Reading the interface between a minibinder and ClpS

The surface this binder covers on ClpS, the bacterial adaptor of the ATP-dependent Clp protease, spans two helices and a neighboring loop, with acidic side chains set around a hydrophobic patch. The binder is a helical protein of 76 residues. All structures and outcomes here are computed predictions about the interface, and none is a laboratory measurement.

Target sequence: MASADVETIAPPKTREKKSQKDKSTPKLIPRYNVVLLDDDDHTYDYVIEMLRKLFGHSRETAFQMACEVDATGRVIVYTATKERAEFKRDQIHAYGADWRIPHCQGSMSAIIEPAEPEGL

Starting binder: GEGESEEERRRRSRAARRERFAEGLPEFVAERILLIIRREGITSLAELLQSEEFQTFMAYVARYLARYAADKLAQQ

In silico complex, binder last:
């Protein structure tokens, strides 16, 4: 029963092929969300500064995201191709500890997850 | 266990981070409202209240303040 499949998760199947990689390509490229996770040890200022620096968000947007992660424990901060999302997740993991909190031990955590299609 | 549970420590940490940000909140909010007014060319209170950006921003401020108030009630 080896659905000898999954290890080679290719890009979406090209039923239409044609393919050209130009503008006629269907919008089949999967998108991924970068999700910031709360751990209670990072200040609002830290989150706002980090999101502005890593993602270019406005202070308003970054504040809204900080409020969301504070309220629910997670917030989507970015959506892109898988590779780009992984790169940004790694940037979050490398950003560093919050100096304002003496016991903070490192960066916040983030994950990526598939995004729902946009534009429907 | 050791005098303070991990849950107590986390609760204290969350309250402290909200308290720290609250100290500058009025100036932060005023600054953002002024930016919205300038960006959208708003000239009256009625126009401001109709702005989707303003409504969204203020809803988040209200959610933050509600959590801040809950922290204060929990501290007695």
């Amino acid at each position: 029963m080896a659905s000898a499949d999954v290890e080679t998760i290719a890009p979406p199947k090209t039923r239409e092929k044609k393919s050209q990689k130009d503008k006629s390509t269907p919008k089949l490229i999967p998108r991924y969300n970068v999700v910031l996770l709360d751990d209670d040890d990072h200040t609002y200022d830290y989150v706002i500064e980090m999101l502005r620096k890593l993602f270019g968000h406005s202070r308003e947007t970054a504040f809204q995201m900080a409020c969301e992660v504070d309220a629910t424990g997670r917030v989507i901060v970015y959506t892109a191709t898988k590779e780009r999302a992984e790169f940004k997740r790694d940037q979050i993991h490398a950003y560093g500890a919050d100096w304002r909190i003496p016991h903070c031990q490192g960066s916040m955590s983030a994950i990526i997850e598939p995004a729902e299609p946009e534009g429907l | 266990g050791e005098g303070e549970s991990e849950e107590e420590r986390r609760r204290r940490s969350r309250a402290a981070r909200r308290e720290r940000f609250a100290e500058g909140l009025p100036e932060f909010v005023a600054e953002r409202i002024l930016l919205i007014i300038r960006r959208e060319g708003i000239t009256s209170l009625a126009e401001l209240l109709q702005s989707e950006e303003f409504q969204t921003f203020m809803a988040y401020v209200a959610r933050y303040l509600a959590r801040y108030a809950a922290d204060k009630l929990a501290q007695q």

Each candidate is made from and compared with the parent sequence, meaning the best design so far. Its substitutions carry forward only if it improves on that parent.

What does R10E, in the binder's first helix, do? Predicted affinity falls. Binder Arg10 rests against target Asp40, whereas the glutamate only grazes it, and binder Arg17 also loses its hydrogen bond to the backbone of target His42. Repulsion between the new carboxylate and this acidic loop is a likely cause.

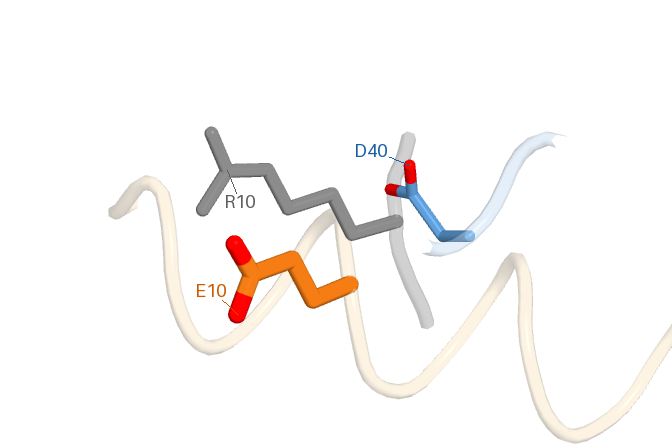
R10E beside target Asp40, with the old side chain in gray, the new one in orange and the target in blue. Each close-up shows one of several predicted models, with close polar atoms joined by dashes; the text goes by what most predictions agree on, which may be fewer bonds.

How does R10V/R17H, a pair in the same helix, compare? It is a far poorer predicted binder. In the parent, binder Arg10 meets target Asp40, while Arg17 forms salt bridges with target Asp38 and Asp70 and a hydrogen bond to the His42 backbone. The candidate cannot be placed reliably on ClpS. Two shorter, largely uncharged side chains probably suit the aspartates badly, though their effects cannot be separated here.

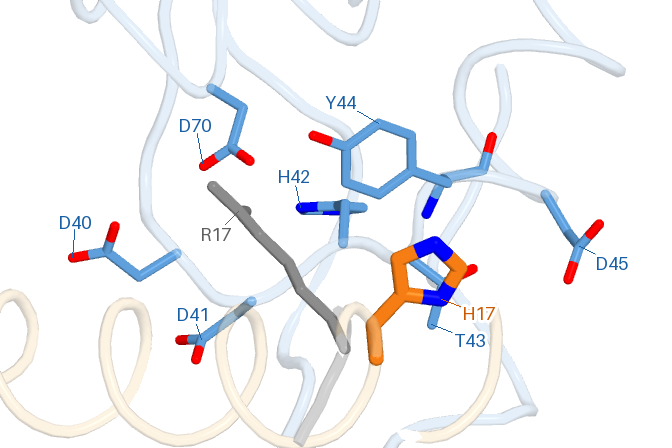
R17H, overlaid on the parent's pose, near target Asp40, His42, Tyr44 and Asp70.

Does R67V, in the third helix, make a difference? Predicted affinity is about the same, so the parent sequence stays. Binder Arg67 lies against target Ala71, and valine finds no lasting partner. That contact appears to contribute little in this parent.

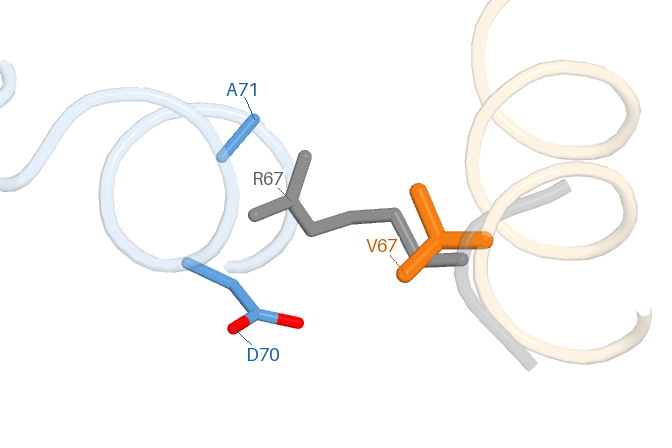
R67V with target Asp70 and Ala71.

What happens when S13Y puts a ring on the first helix? Predicted binding hardly moves, and the substitution is not kept. Binder Ser13 brushes target Asp40 and Asp41, while tyrosine settles against Asp40 and His103. Binder Arg14 gains a salt bridge to target Asp38, and binder Arg17 switches its backbone hydrogen bond from target His42 to Asp39. Added contacts do not necessarily make a better design.

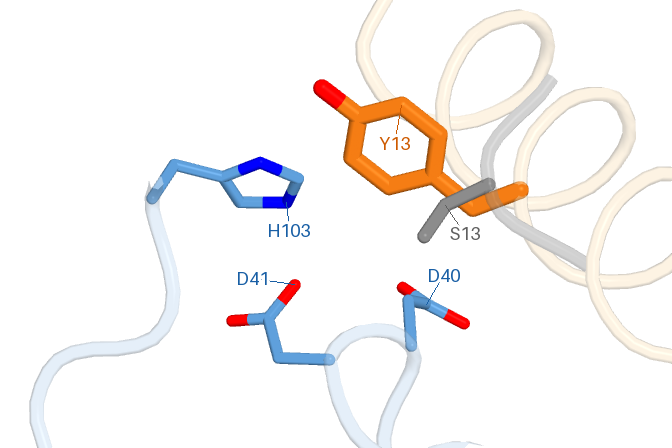
S13Y with target Asp40, Asp41 and His103.

How does F21Y, which adds a hydroxyl farther along that helix, fare? Predicted affinity is much lower. Binder Phe21 sits among target Tyr44, Asp45, Ile48 and Phe63, and with tyrosine there the binding position becomes uncertain. This mostly hydrophobic site may lack room for the hydroxyl, or may bury it without a suitable partner.

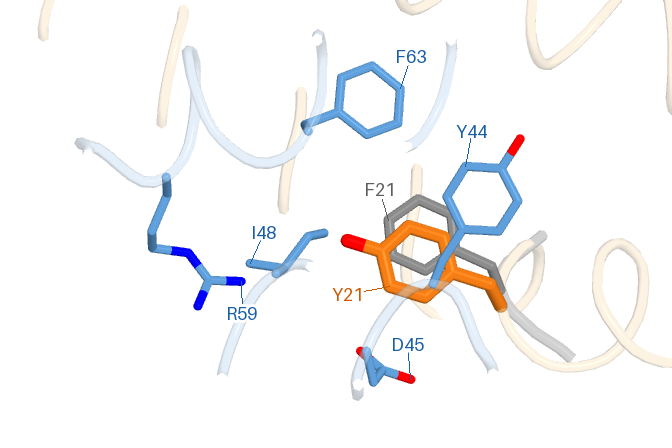
F21Y, overlaid on the parent's pose, among target Tyr44, Asp45, Ile48, Arg59 and Phe63.

What comes of changing the first and third helices together with R18V/R67E? The pair is predicted to diminish binding sharply. In the parent, binder Arg18 forms a salt bridge with target Asp70 and binder Arg67 touches target Ala71, but the candidate has no dependable placement. Valine cannot supply that bridge, and glutamate would bring negative charge toward the same aspartate. Either could contribute.

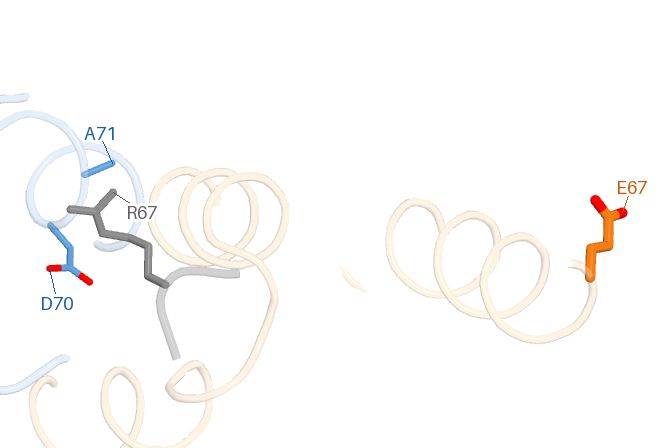
R67E, overlaid on the parent's pose, beside target Asp70 and Ala71.

Where does R9D/V61F rank? It underperforms by a wide margin in silico. Binder Arg9, in the first helix, has no persistent target contact, while Val61, in the third, leans on target Phe63. No trustworthy arrangement emerges for the candidate. A larger side chain may crowd the target's ring, but reversing a charge on the helix that faces the acidic loop could also hurt.

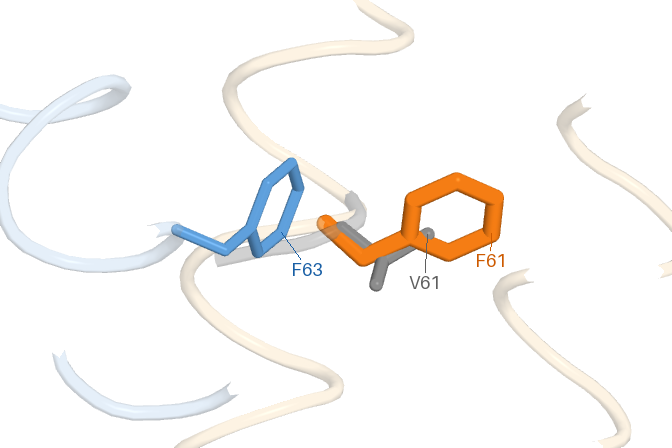
V61F, overlaid on the parent's pose, next to target Phe63.

What if R17G removes a side chain from the first helix? Predicted affinity falls steeply. Binder Arg17 links target Asp38, Asp70 and the His42 backbone, and without it the complex is poorly defined. This single substitution shows that the position matters in its own right, probably through those polar contacts, although glycine may also loosen the helix.

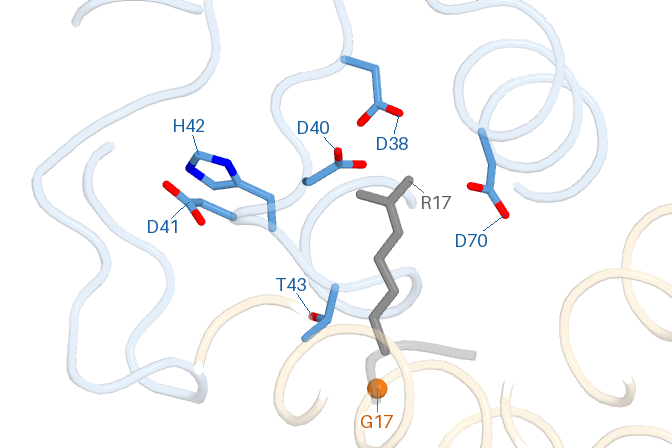
R17G with target residues including Asp38, His42 and Asp70.

How does Y64L, in the third helix, affect the design? Predicted affinity is lower. Both binder Tyr64 and its leucine replacement contact target Tyr44, so the pairing alone does not explain the result. A flat aromatic ring may fit against the target's tyrosine better than a branched aliphatic group does.

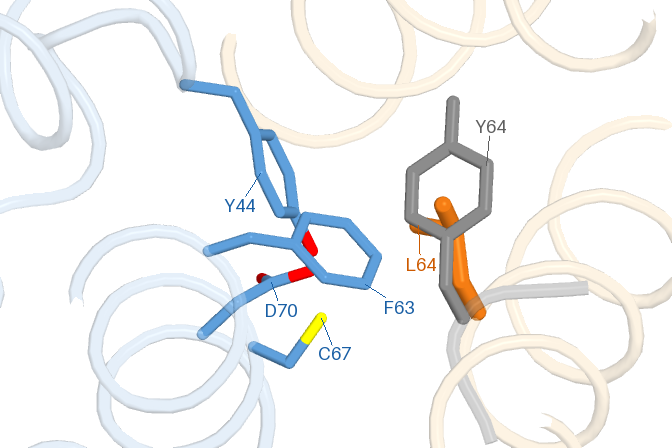
Y64L with target Tyr44, Phe63, Cys67 and Asp70.

What is the effect of R18A/R67Y, spanning the first and third helices? This candidate is a much poorer predicted binder. It replaces the binder arginines that meet target Asp70 and Ala71, and its own contacts cannot be assigned with confidence. Since R67V alone changes little, the missing bridge from binder Arg18 is the likelier cause, but a bulky tyrosine at binder position 67 could carry its own cost.

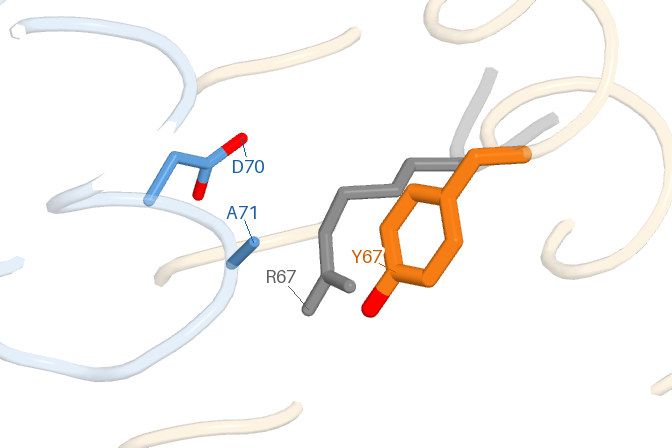
R67Y beside target Asp70 and Ala71.

How does the first helix take R14H/R17D? Predicted affinity is far lower. In the parent, binder Arg14 pairs with target Asp40 and binder Arg17 with target Asp38 and Asp70. The candidate finds no convincing position on the target. Giving up both positive charges and adding a negative one plausibly turns attraction into repulsion.

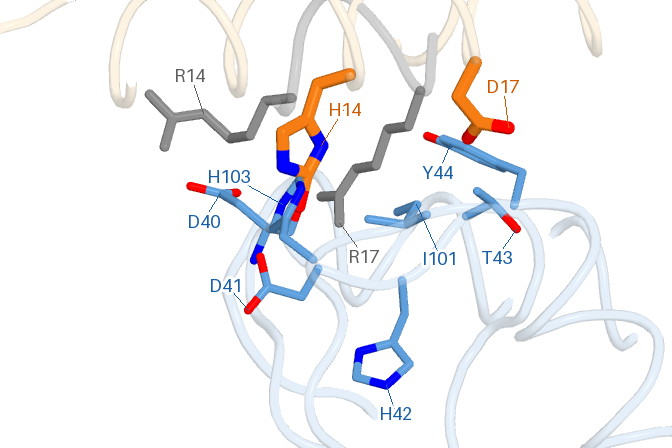
R14H/R17D with target residues including Asp40, Asp41, His42 and Tyr44.

What follows when Y64F takes a hydroxyl off the third helix? Predicted affinity rises greatly, and this candidate becomes the parent sequence. Binder Phe64 lies against target Tyr44 just as the tyrosine does, so no new partner accounts for the gain. Taken with Y64L, the result suggests that the site favors an aromatic ring and that a hydroxyl is costly to bury there.

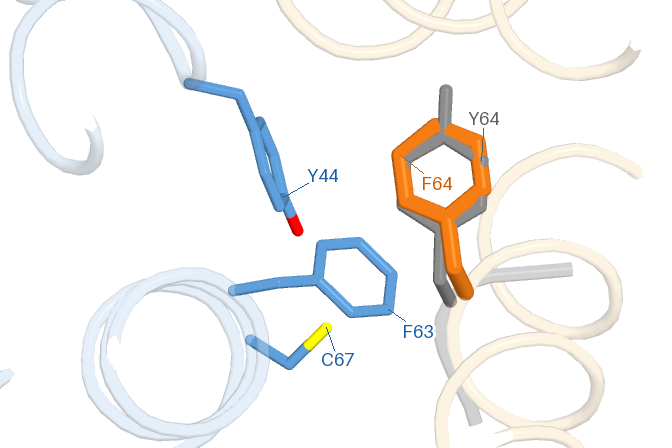
Y64F with target Tyr44, Phe63 and Cys67.

With binder Phe64 in place, what does F28R do in the first helix? It is predicted to diminish binding severely. Binder Phe28 presses against target Phe63, whereas the arginine version has no reliable bound arrangement. A flexible, charged side chain is probably a poor cover for this hydrophobic spot, and nearby target Arg59 may repel it.

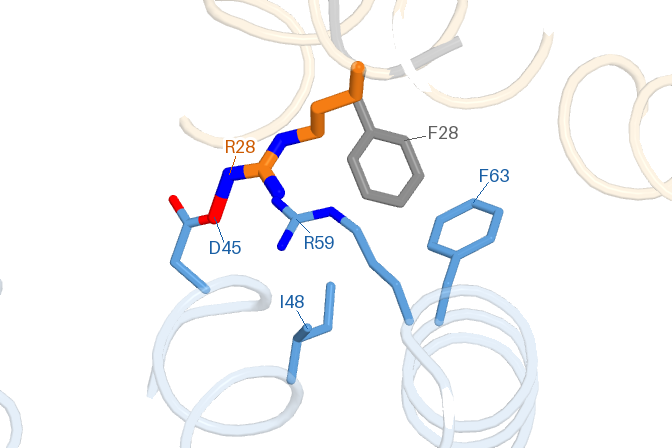
F28R with target Asp45, Ile48, Arg59 and Phe63.

How do the smaller first-helix side chains of R17T/F28V fare? The candidate underperforms heavily in silico. The binder shifts, its Thr17 touching target Tyr44 in place of the arginine's salt bridges and hydrogen bond, and its Val28 meeting target Arg59 instead of Phe63. Binder Ser13 leaves target Asp40, and binder Arg20 loses hold of target Thr43 and the Arg100 backbone. Binder Phe64 picks up target Phe63, apparently too little to offset changes at both a polar and a hydrophobic anchor.

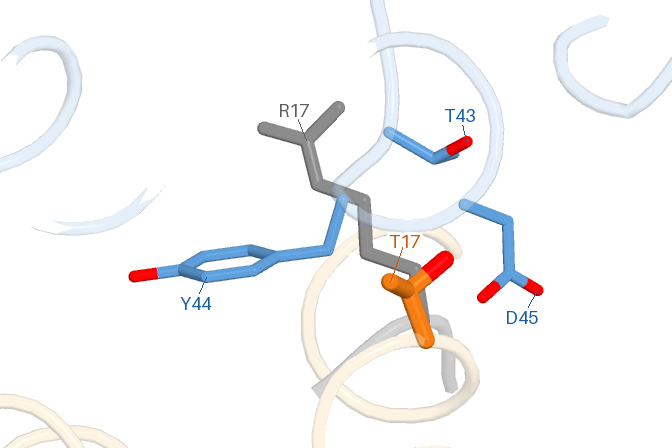
R17T near target Thr43, Tyr44 and Asp45, with the parent overlaid on the candidate's pose.

What does F57D bring to the third helix? It gives a poorer predicted binder. Binder Phe57 contacts target Glu60 and Phe63, but aspartate keeps only Glu60, a like charge. Elsewhere, binder Glu31 gains a salt bridge to target Arg59, binder Arg32 is no longer close to that arginine's charge, and binder Arg20 loses its hydrogen bond to the target Arg100 backbone. The lost aromatic packing and adjacent acids probably outweigh any relief.

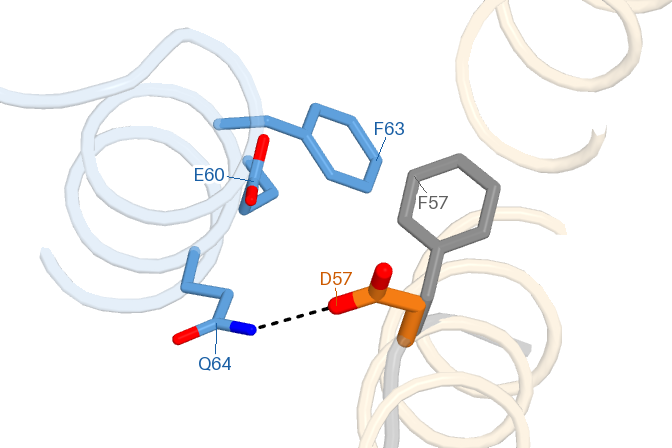
F57D with target Glu60, Phe63 and Gln64.

How does E53T/R63F, also in the third helix, turn out? Predicted affinity is higher, and both substitutions join the parent sequence. Binder Glu53 sits near the like charge of target Glu60, while threonine makes no stable contact in this candidate. At binder position 63, a salt bridge to target Glu68 gives way to a ring nestled against target Ile9, Ala10, Pro11, Pro12, Cys67 and Ala71. Binder Ala59 and Tyr60 also reach target Pro12, and binder Arg18 reaches target Tyr44, though binder Ser13 and Arg20 lose contacts with target Asp40 and Arg100, respectively. Reduced repulsion and broader nonpolar packing are both plausible reasons, and neither is tested alone.

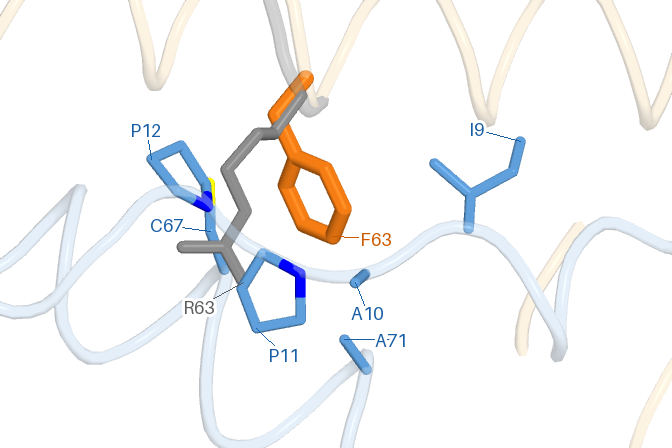
R63F among target Ile9, Ala10, Pro11, Pro12, Cys67 and Ala71, with the parent overlaid on the candidate's pose.

What results from R32T, in the first helix? It is predicted to boost binding and is carried forward. Binder Arg32 forms a salt bridge with target Glu60 but also lies close to the positive target Arg59. Threonine hydrogen bonds to that arginine and still touches the glutamate. Binder Phe28 and Leu35 now meet target Arg59 and binder Ile36 meets target Glu60, while binder Arg18 leaves target Tyr44. A small neutral side chain seems to remove repulsion and let its neighbors draw closer.

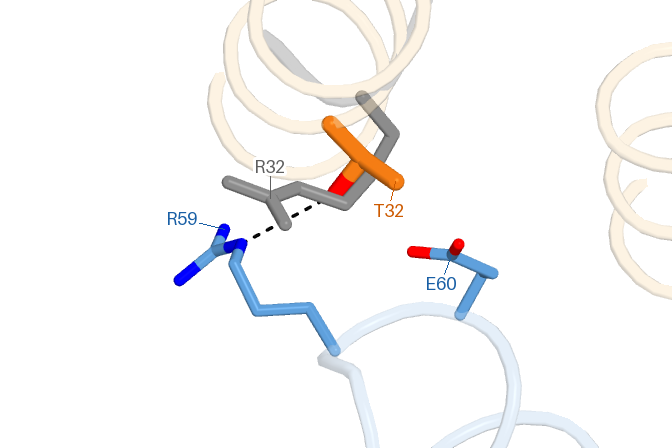
R32T with target Arg59 and Glu60.

What about A74K, near the binder's C terminus? Predicted affinity is essentially unchanged, and the parent sequence stands. Binder Ala74 only skims target Ser3, and lysine makes no consistent contact, suggesting that this position is peripheral.

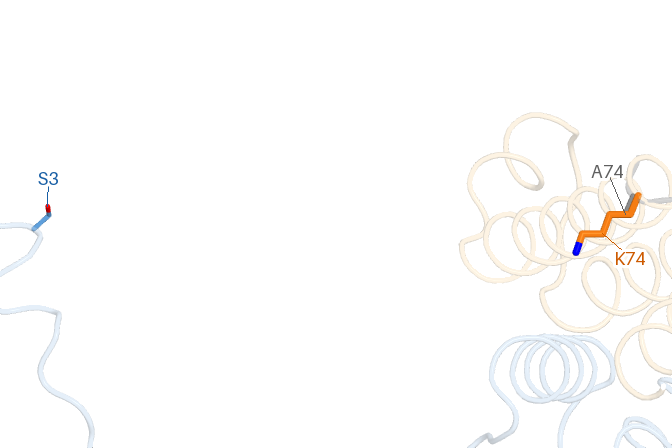
A74K near target Ser3.

The best design of the series carries R32T/E53T/R63F/Y64F. It is a far better predicted binder than the start, and its interface is modelled with confidence.

Its sequence is: GEGESEEERRRRSRAARRERFAEGLPEFVAETILLIIRREGITSLAELLQSETFQTFMAYVAFFLARYAADKLAQQ

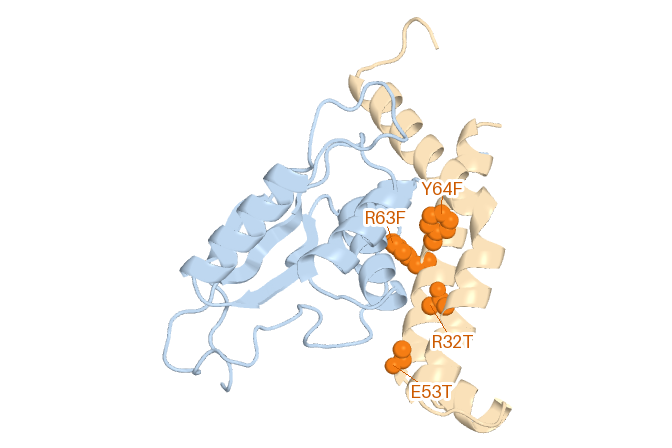
The whole final complex, with ClpS in pale blue, the binder in pale orange and the side chains that differ from the start as orange spheres.

Against ClpS, the predictions favor arginines on the binder's first helix facing target Asp38, Asp40 and Asp70. The evidence is most direct for binder Arg17 and for avoiding an acid at position 10, while Arg14 and Arg18 are supported by their salt bridges and by paired substitutions.

Over the hydrophobic patch of target Tyr44, Ile48 and Phe63, they favor phenylalanine at binder positions 21, 28, 57 and 64. Another at binder position 63, introduced together with Thr53, extends the interface to the target's N-terminal loop. Beside the opposite charges of target Arg59 and Glu60, a small neutral polar residue suits binder position 32 better than arginine does.

The predictions argue against stripping positive charge from the face that meets the aspartates, adding a ring hydroxyl at binder position 21 or 64, replacing the ring at 64 with leucine, or putting arginine at 28 or aspartate at 57.